# Swapping side chains on a minibinder against a bacterial zinc-ribbon protein

The starting design is an 86-residue, three-helix minibinder modelled against a bacterial zinc-ribbon domain-containing protein.

Target sequence: MKPCRECQAQISEQALTCPQCGAPYPARTSWDGWGFEYKSSLMIAGLPLVHIAFKYRPNRRPVLAKGVIAIGQFGYGVICISQVGVGLISLSQFTLAGFALAQFAVAYSLVAQFGIYWAEGRGQWVFKFAELLGF

Starting design: NEEEEEVEALSEIEEAVKEMADGFAEEAEKSSGKEARKYYISAIGLYLNAFEIAAYKKYLKDAKYYEPLPIVQSTINIIQFILILN

A model of the two together, with the target as the first chain:
């Protein structure tokens, strides 16, 4: 039996939630949020080589996957695989990218269902940016 | 309070996303073959976004102790990629 990290109620060391206050993993000295995160130890130009994040912090804000290879709900990186992402090469549902593969994208070049592109675009409703401005 | 304001804002976004998904589903019903499949996949992706917003609202309302649902949008993007290329 250990005291809950948050309310000091006596709880099992293996408890997943505190029965009194509902705290997650109450026997642990710390808990940094719900979900999964992996960040590689190798750093390139201040970015981890791989950052995978499907996680919410205890303050309920989502974790941004930021890295050379960023995978998560929200991504920012050179190569991004996410739901909402920004990258040089991005496979995301909503994205800003150099090259995008997406449902909705704004990119230099893209393959998308809906998007705005500068160089080349392929998809159902894709529009070249210069033509939208009347150039 | 601020949590109720966030939940209300997310509810407006969820409704807008559902309306967009319904629009794609309507276009799919007017279409056939590969075009219809592309529209249905677009609608499915947006409906999944709406489910994600609903799960996050529940997480906000039920305090920090409710585990949010996992999000697997990468699978939908891969399916969209395959269908767009075909």
């Amino acid at each position: 039996m250990k005291p809950c990290r948050e309310c000091q109620a006596q709880i099992s060391e293996q408890a997943l939630t505190c029965p009194q206050c509902g705290a997650p993993y109450p026997a642990r000295t710390s808990w940094d949020g719900w979900g999964f995160e992996y960040k590689s130890s190798l750093m390139i130009a201040g970015l981890p080589l791989v950052h995978i994040a499907f996680k919410y912090r205890p303050n309920r804000r989502p974790v941004l996957a930021k890295g050379v290879i960023a995978i998560g709900q929200f991504g920012y990186g050179v190569i991004c695989i996410s739901q909402v992402g920004v990258g040089l090469i991005s496979l995301s549902q909503f994205t800003l990218a150099g090259f995008a593969l997406a449902q909705f994208a704004v990119a230099y070049s893209l393959v998308a269902q809906f998007g705005i592109y500068w160089a080349e675009g392929r998809g159902q409703w894709v529009f070249k940016f210069a033509e939208l401005l009347g150039f | 309070n601020e949590e109720e304001e966030e939940v209300e804002a997310l509810s407006e976004i969820e409704e807008a996303v559902k309306e967009m998904a319904d629009g794609f589903a309507e276009e799919a019903e007017k279409s056939s073959g590969k075009e219809a499949r592309k529209y249905y996949i677009s609608a499915i992706g947006l409906y999944l976004n709406a489910f994600e917003i609903a799960a996050y609202k529940k997480y906000l309302k039920d305090a920090k102790y409710y585990e949010p649902l996992p999000i697997v949008q990468s699978t939908i993007n891969i399916i969209q990629f395959i269908l767009i290329l075909n």

Helices 2 and 3 lie across the target's strands, where binder Ser42, Asn49 and Glu52 hydrogen-bond to a row of glutamines. On one side, binder Phe24 and Tyr39 lean against target Trp125. On the other, binder Tyr59 meets the loop residues Trp34, Tyr56 and Arg60 of the target.

All structures and effects here come from a structure prediction model's assessment of the interface, not from measurement. Each variant is built on the running best and compared with it. Residues belong to the binder unless marked as the target's.

## Tyrosine 59 to glutamate, glutamate 67 to tyrosine

This variant is predicted to bind worse than the start. Tyr59 on helix 2 and Glu67 on helix 3 both originally touch target Trp34. With ring and charge exchanged, the binder cannot be placed reliably, so its contacts offer no explanation.

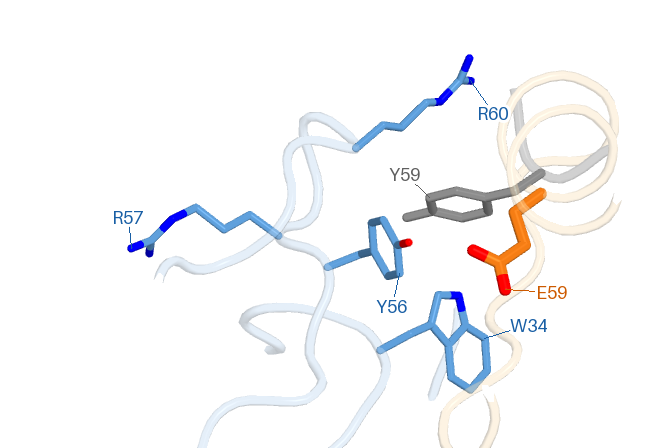
Tyrosine 59 to glutamate, overlaid on the earlier pose, with the old side chain gray, the new one orange and target Trp34, Tyr56, Arg57 and Arg60 blue. Only one of the repeated predictions is pictured each time, with dashes for its possible hydrogen bonds; the text counts only contacts that most of the models share.

## Serine 42 to asparagine, isoleucine 84 to glutamine

Predicted binding is reduced. Both original residues meet target Gln113, Ser42 through a hydrogen bond and Ile84 through packing from helix 3. Amides may fit these sites poorly, but the new pose is too uncertain to tell.

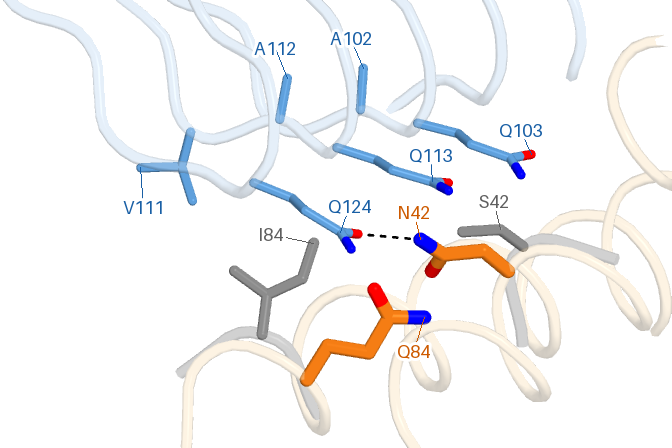
Serine 42 to asparagine and isoleucine 84 to glutamine, near target Gln103, Val111 and Gln113.

## Glutamate 35 to methionine, asparagine 77 to methionine

The pair is expected to enhance affinity and becomes the running best. On helix 3, Asn77 touches only target Gln93, whereas the longer, flexible methionine also reaches target Ser82 and Gln83. Position 35 on helix 2 only grazes the target either way. Broader packing at 77 is a plausible cause, although the pose also shifts and rearranges hydrogen bonds.

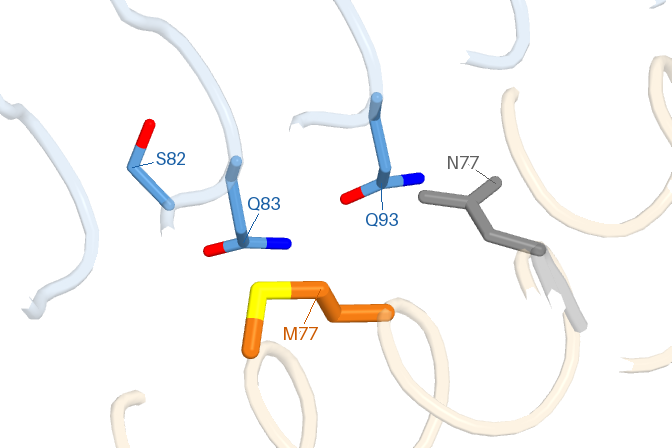
Asparagine 77 to methionine, overlaid in the new pose, with target Ser82, Gln83 and Gln93.

## Isoleucine 41 to asparagine, alanine 63 to proline

Predicted binding improves, and both swaps are carried forward. Position 41 on helix 2 keeps its backbone hydrogen bond to target Gln113 but leaves target Gln124. Pro63 rests against target Trp34, where alanine made a backbone hydrogen bond. Proline often suits aromatic faces and may also steady the start of helix 3.

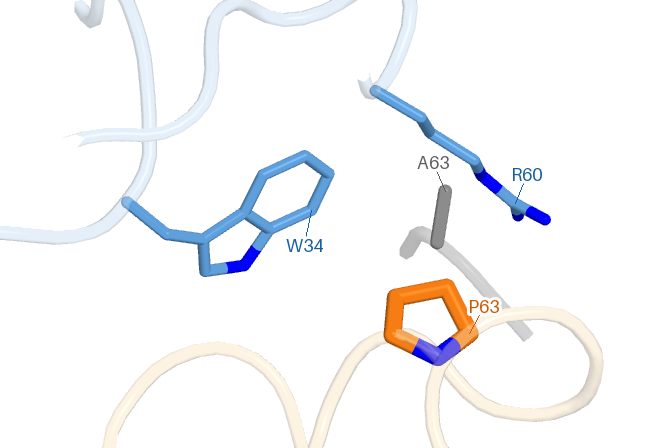
Alanine 63 to proline, beside target Trp34 and Arg60.

## Asparagine 41 to leucine, isoleucine 84 to leucine

This combination ranks worse. The backbone bond at 41 survives, but Leu84 loses isoleucine's hold on target Val111, Ala112 and Gln113. Since leucine and isoleucine are isomers, this suggests that the site is sensitive to where the side chain branches.

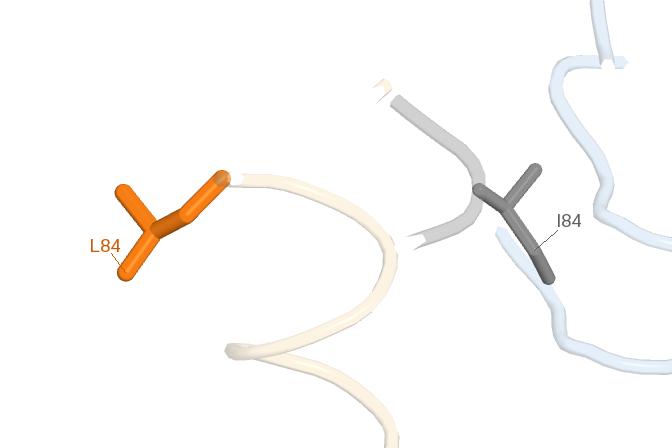
Isoleucine 84 to leucine, overlaid in the new pose, with no target residue near enough to draw.

## Serine 42 to alanine, proline 63 to serine

The variant is predicted to bind far worse. In the running best, Ser42 hydrogen-bonds to target Gln124 and Trp125. Alanine, lacking the hydroxyl, merely sits against target Phe114 and Trp125. Ser63 also loosens the contact with target Trp34, so either loss could be responsible.

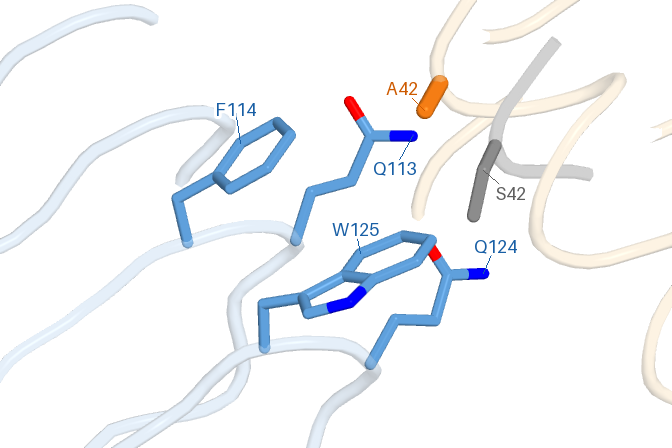
Serine 42 to alanine, among target Phe114, Gln124 and Trp125.

## Lysine 38 to tyrosine, phenylalanine 81 to leucine

Predicted binding falls sharply. Lys38 on helix 2 lies along target Gln124 and Trp125 and bonds to the former's backbone. Phe81 on helix 3 covers a largely nonpolar patch around target Leu91 and Leu101. The replacements may fail in these roles, but no dependable pose shows how.

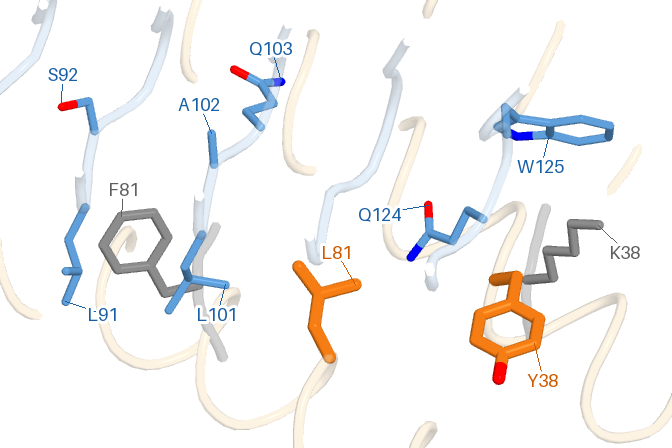
Lysine 38 to tyrosine and phenylalanine 81 to leucine, overlaid on the earlier pose, with target Leu91, Leu101, Gln124 and Trp125.

## Phenylalanine 24 to isoleucine, tyrosine 56 to tryptophan

These swaps are predicted to be very harmful. From helix 1, Phe24 spans target Phe114 and Trp125, while the shorter isoleucine reaches only the former. Lys38 loses target Trp125 too. Trp56 on helix 2 makes fuller contact with target Tyr56, apparently without compensating.

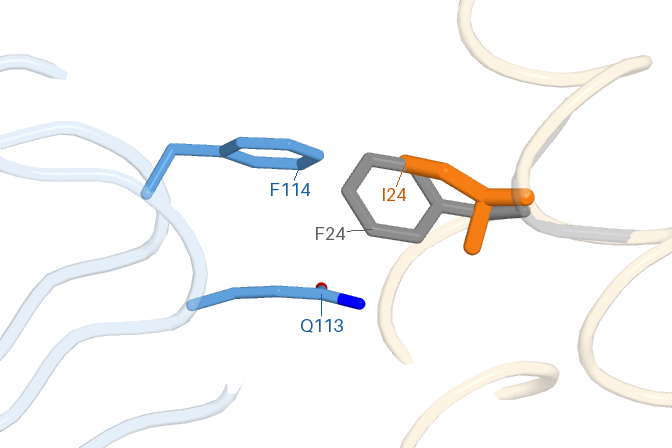
Phenylalanine 24 to isoleucine, overlaid in the new pose, with target Gln113 and Phe114.

## Tyrosine 39 to leucine, isoleucine 76 to serine

The result ranks far worse, though the contacts hardly explain why. Leu39 still meets target Trp125, and position 76 still skims target Gln93. Losing an aromatic ring may matter, or serine may destabilize helix 3.

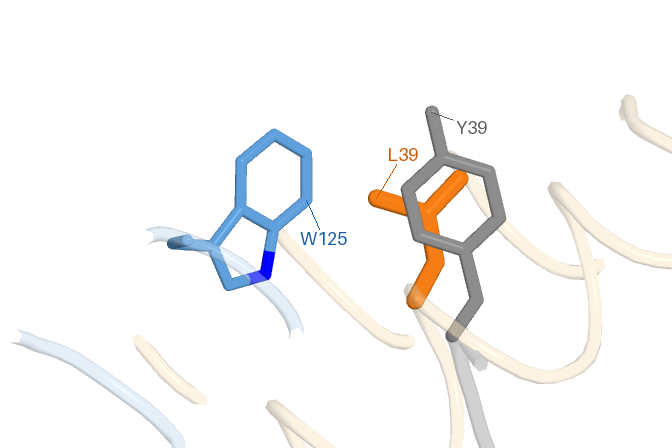
Tyrosine 39 to leucine, next to target Trp125.

## Asparagine 49 to leucine, leucine 69 to proline

A large drop in affinity is expected. Position 49 trades a hydrogen bond to target Gln103 for nonpolar contact with target Phe94 and Phe104. Pro69 gives up leucine's contact with target Tyr56 and, lacking a backbone amide hydrogen, may distort helix 3.

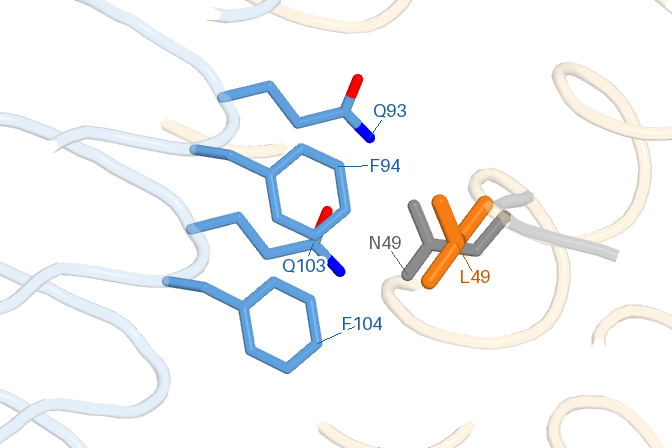
Asparagine 49 to leucine, with target Phe94, Gln103 and Phe104.

## Methionine 35 to glutamate, tyrosine 59 to alanine

This variant is predicted to bind better and becomes the running best. Neither position engages the target much before or after, so the benefit may be indirect. Elsewhere, Leu46 gains target Phe104, Glu67 hydrogen-bonds to target Tyr25, and Gln73 to target Tyr56. The return to Glu35 suggests that methionine was dispensable there.

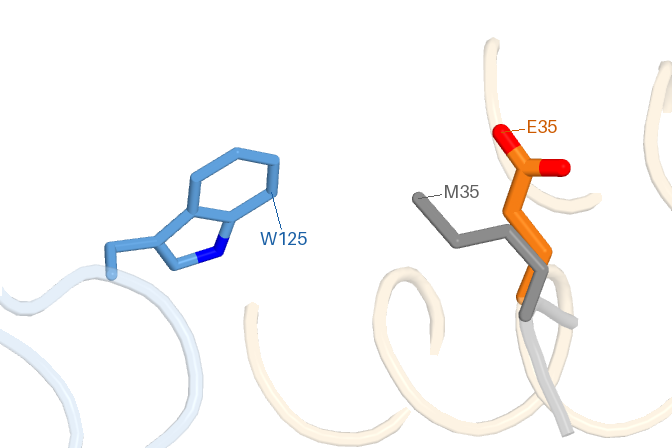
Methionine 35 to glutamate, shown with target Trp125.

## Serine 42 to asparagine, asparagine 49 to threonine

Predicted binding is reduced. As the pose shifts, position 42 moves its hydrogen bonds from target Gln124 and Trp125 to target Gln103 and Gln113. Position 49 switches from target Gln103 to Gln93. Polarity alone seems insufficient, perhaps because side-chain length determines which partners are within reach.

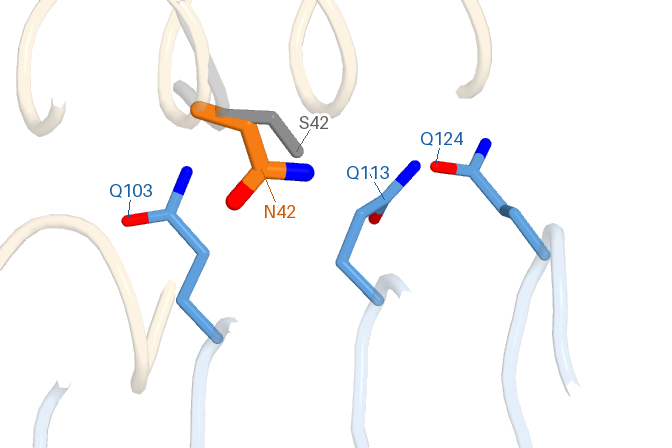
Serine 42 to asparagine, overlaid in the new pose, with target Gln103, Gln113 and Gln124.

## Glutamate 67 to lysine, glutamine 80 to histidine

Together, these helix 3 swaps rank worse. His80 preserves glutamine's hydrogen bonds to target Gln93 and Gln103. Lys67 reverses the charge and loses the bond to target Tyr25, making it the likelier cause.

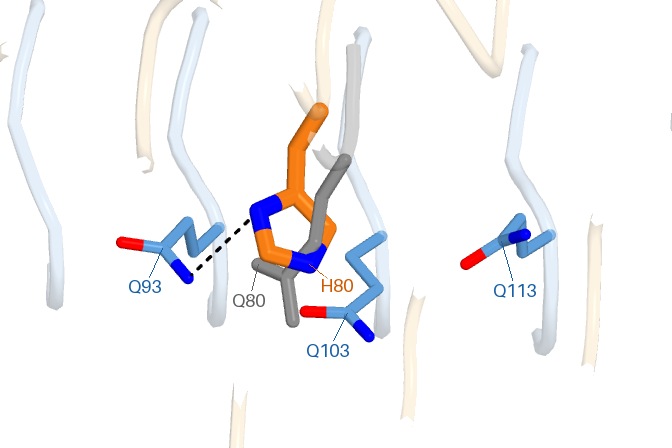
Glutamine 80 to histidine, with target Gln93, Gln103 and Gln113.

## Glycine 45 to serine, isoleucine 84 to leucine

The pair is expected to reduce affinity. Ser45 bonds to target Gln103, as glycine's backbone did, but its helix 2 neighbours Lys38 and Asn41 lose hydrogen bonds, possibly through crowding. Leu84 moves toward target Leu101 and away from target Val111, Ala112 and Gln113.

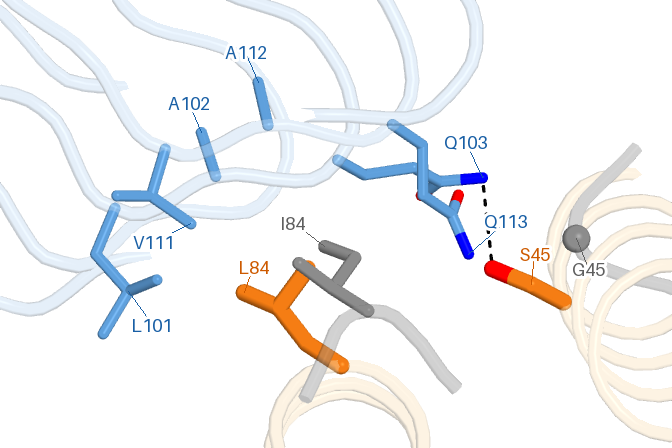
Glycine 45 to serine and isoleucine 84 to leucine, near target Leu101, Gln103, Val111 and Gln113.

## Glutamate 67 to tyrosine, isoleucine 84 to leucine

This variant is predicted to bind worse. Tyr67 replaces the hydrogen bond to target Tyr25 with ring contact and bonds to target Leu16 and Thr17. Leu84 again leaves the target strand carrying Val111. Added loop contacts may not make up for that loss.

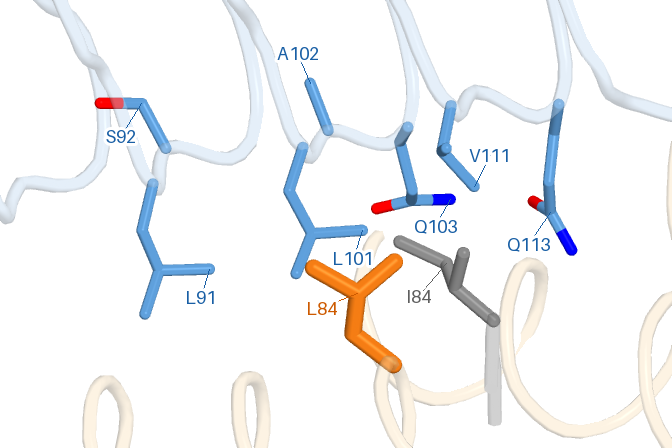
Isoleucine 84 to leucine, with target Leu101, Ala102, Gln103 and Val111.

## Tyrosine 66 to histidine, leucine 69 to phenylalanine

These helix 3 swaps are predicted to be harmful. Tyr66 nestles among target Trp34, Tyr56 and Arg60, whereas the smaller histidine keeps only the tryptophan, adding a hydrogen bond to it. Phe69 loses leucine's contact with target Tyr56. Thinner coverage of these loops probably contributes.

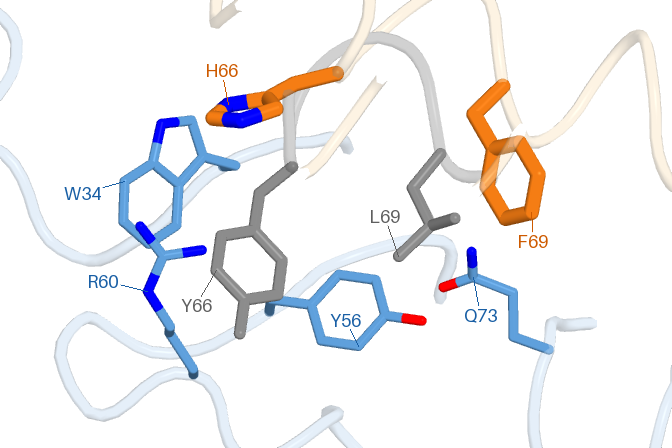
Tyrosine 66 to histidine and leucine 69 to phenylalanine, near target Trp34, Tyr56 and Arg60.

## Glutamine 73 to leucine, glutamine 80 to asparagine

Predicted binding is about unchanged, and the running best stays. Both helix 3 positions lose their hydrogen bonds, while Leu73 remains against target Gln83 and Asn80 against target Gln103. Those bonds may bring little net benefit, as can happen when polar groups must shed water to pair.

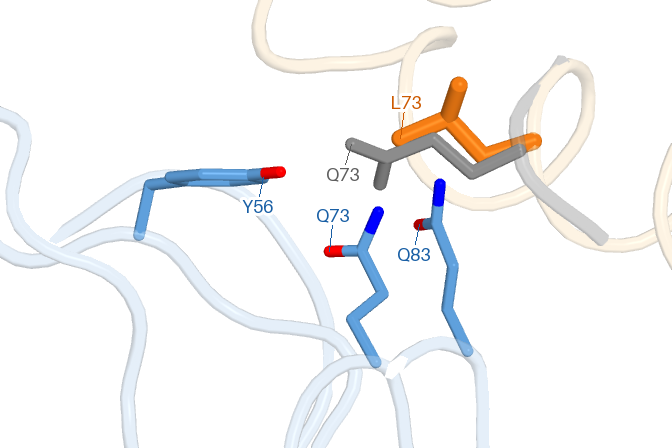
Glutamine 73 to leucine, with target Tyr56, Gln73 and Gln83.

## The overall best design

The best design comes from the variant pairing methionine 35 to glutamate with tyrosine 59 to alanine, and it is predicted to bind far better than the start. Its net swaps are isoleucine 41 to asparagine, tyrosine 59 to alanine, alanine 63 to proline and asparagine 77 to methionine.

Final sequence: NEEEEEVEALSEIEEAVKEMADGFAEEAEKSSGKEARKYYNSAIGLYLNAFEIAAYKKALKDPKYYEPLPIVQSTIMIIQFILILN

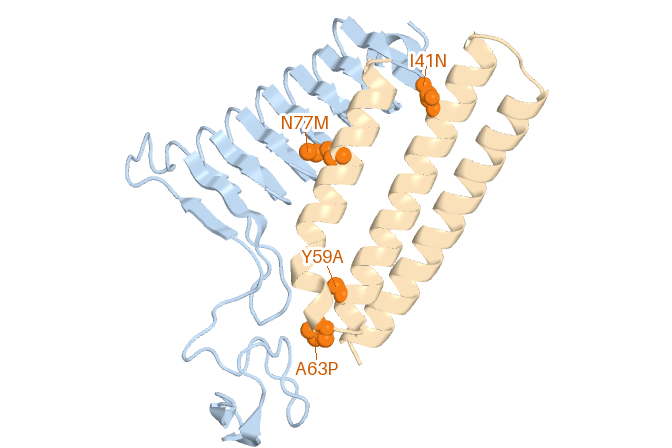
The final complex, with the target pale blue, the binder pale orange and side chains that differ from the start as orange spheres.

## What this target wants from a binder

Because the swaps come in pairs, preferences at single positions are inferences. Along the target's glutamine row, the predictions favor small or polar residues on helix 2, namely Ser42, Gly45 and Asn49, alongside a flexible, nonpolar Met77 on helix 3.

Around that centre, they favor well-fitted packing. Phe24, Tyr39 and the long Lys38 surround target Trp125, while aromatic Phe81 and beta-branched Ile84 cover the nonpolar strand patch. The target's loops are best met by Pro63, Tyr66 and Leu69, with Glu67 as a hydrogen-bond acceptor. Position 59 can be small, and positions 73 and 80 tolerate some change.

The predictions argue against trimming the aromatics at 24, 39, 66 and 81, altering Ser42, placing proline at 69, or treating leucine as interchangeable with isoleucine at 84.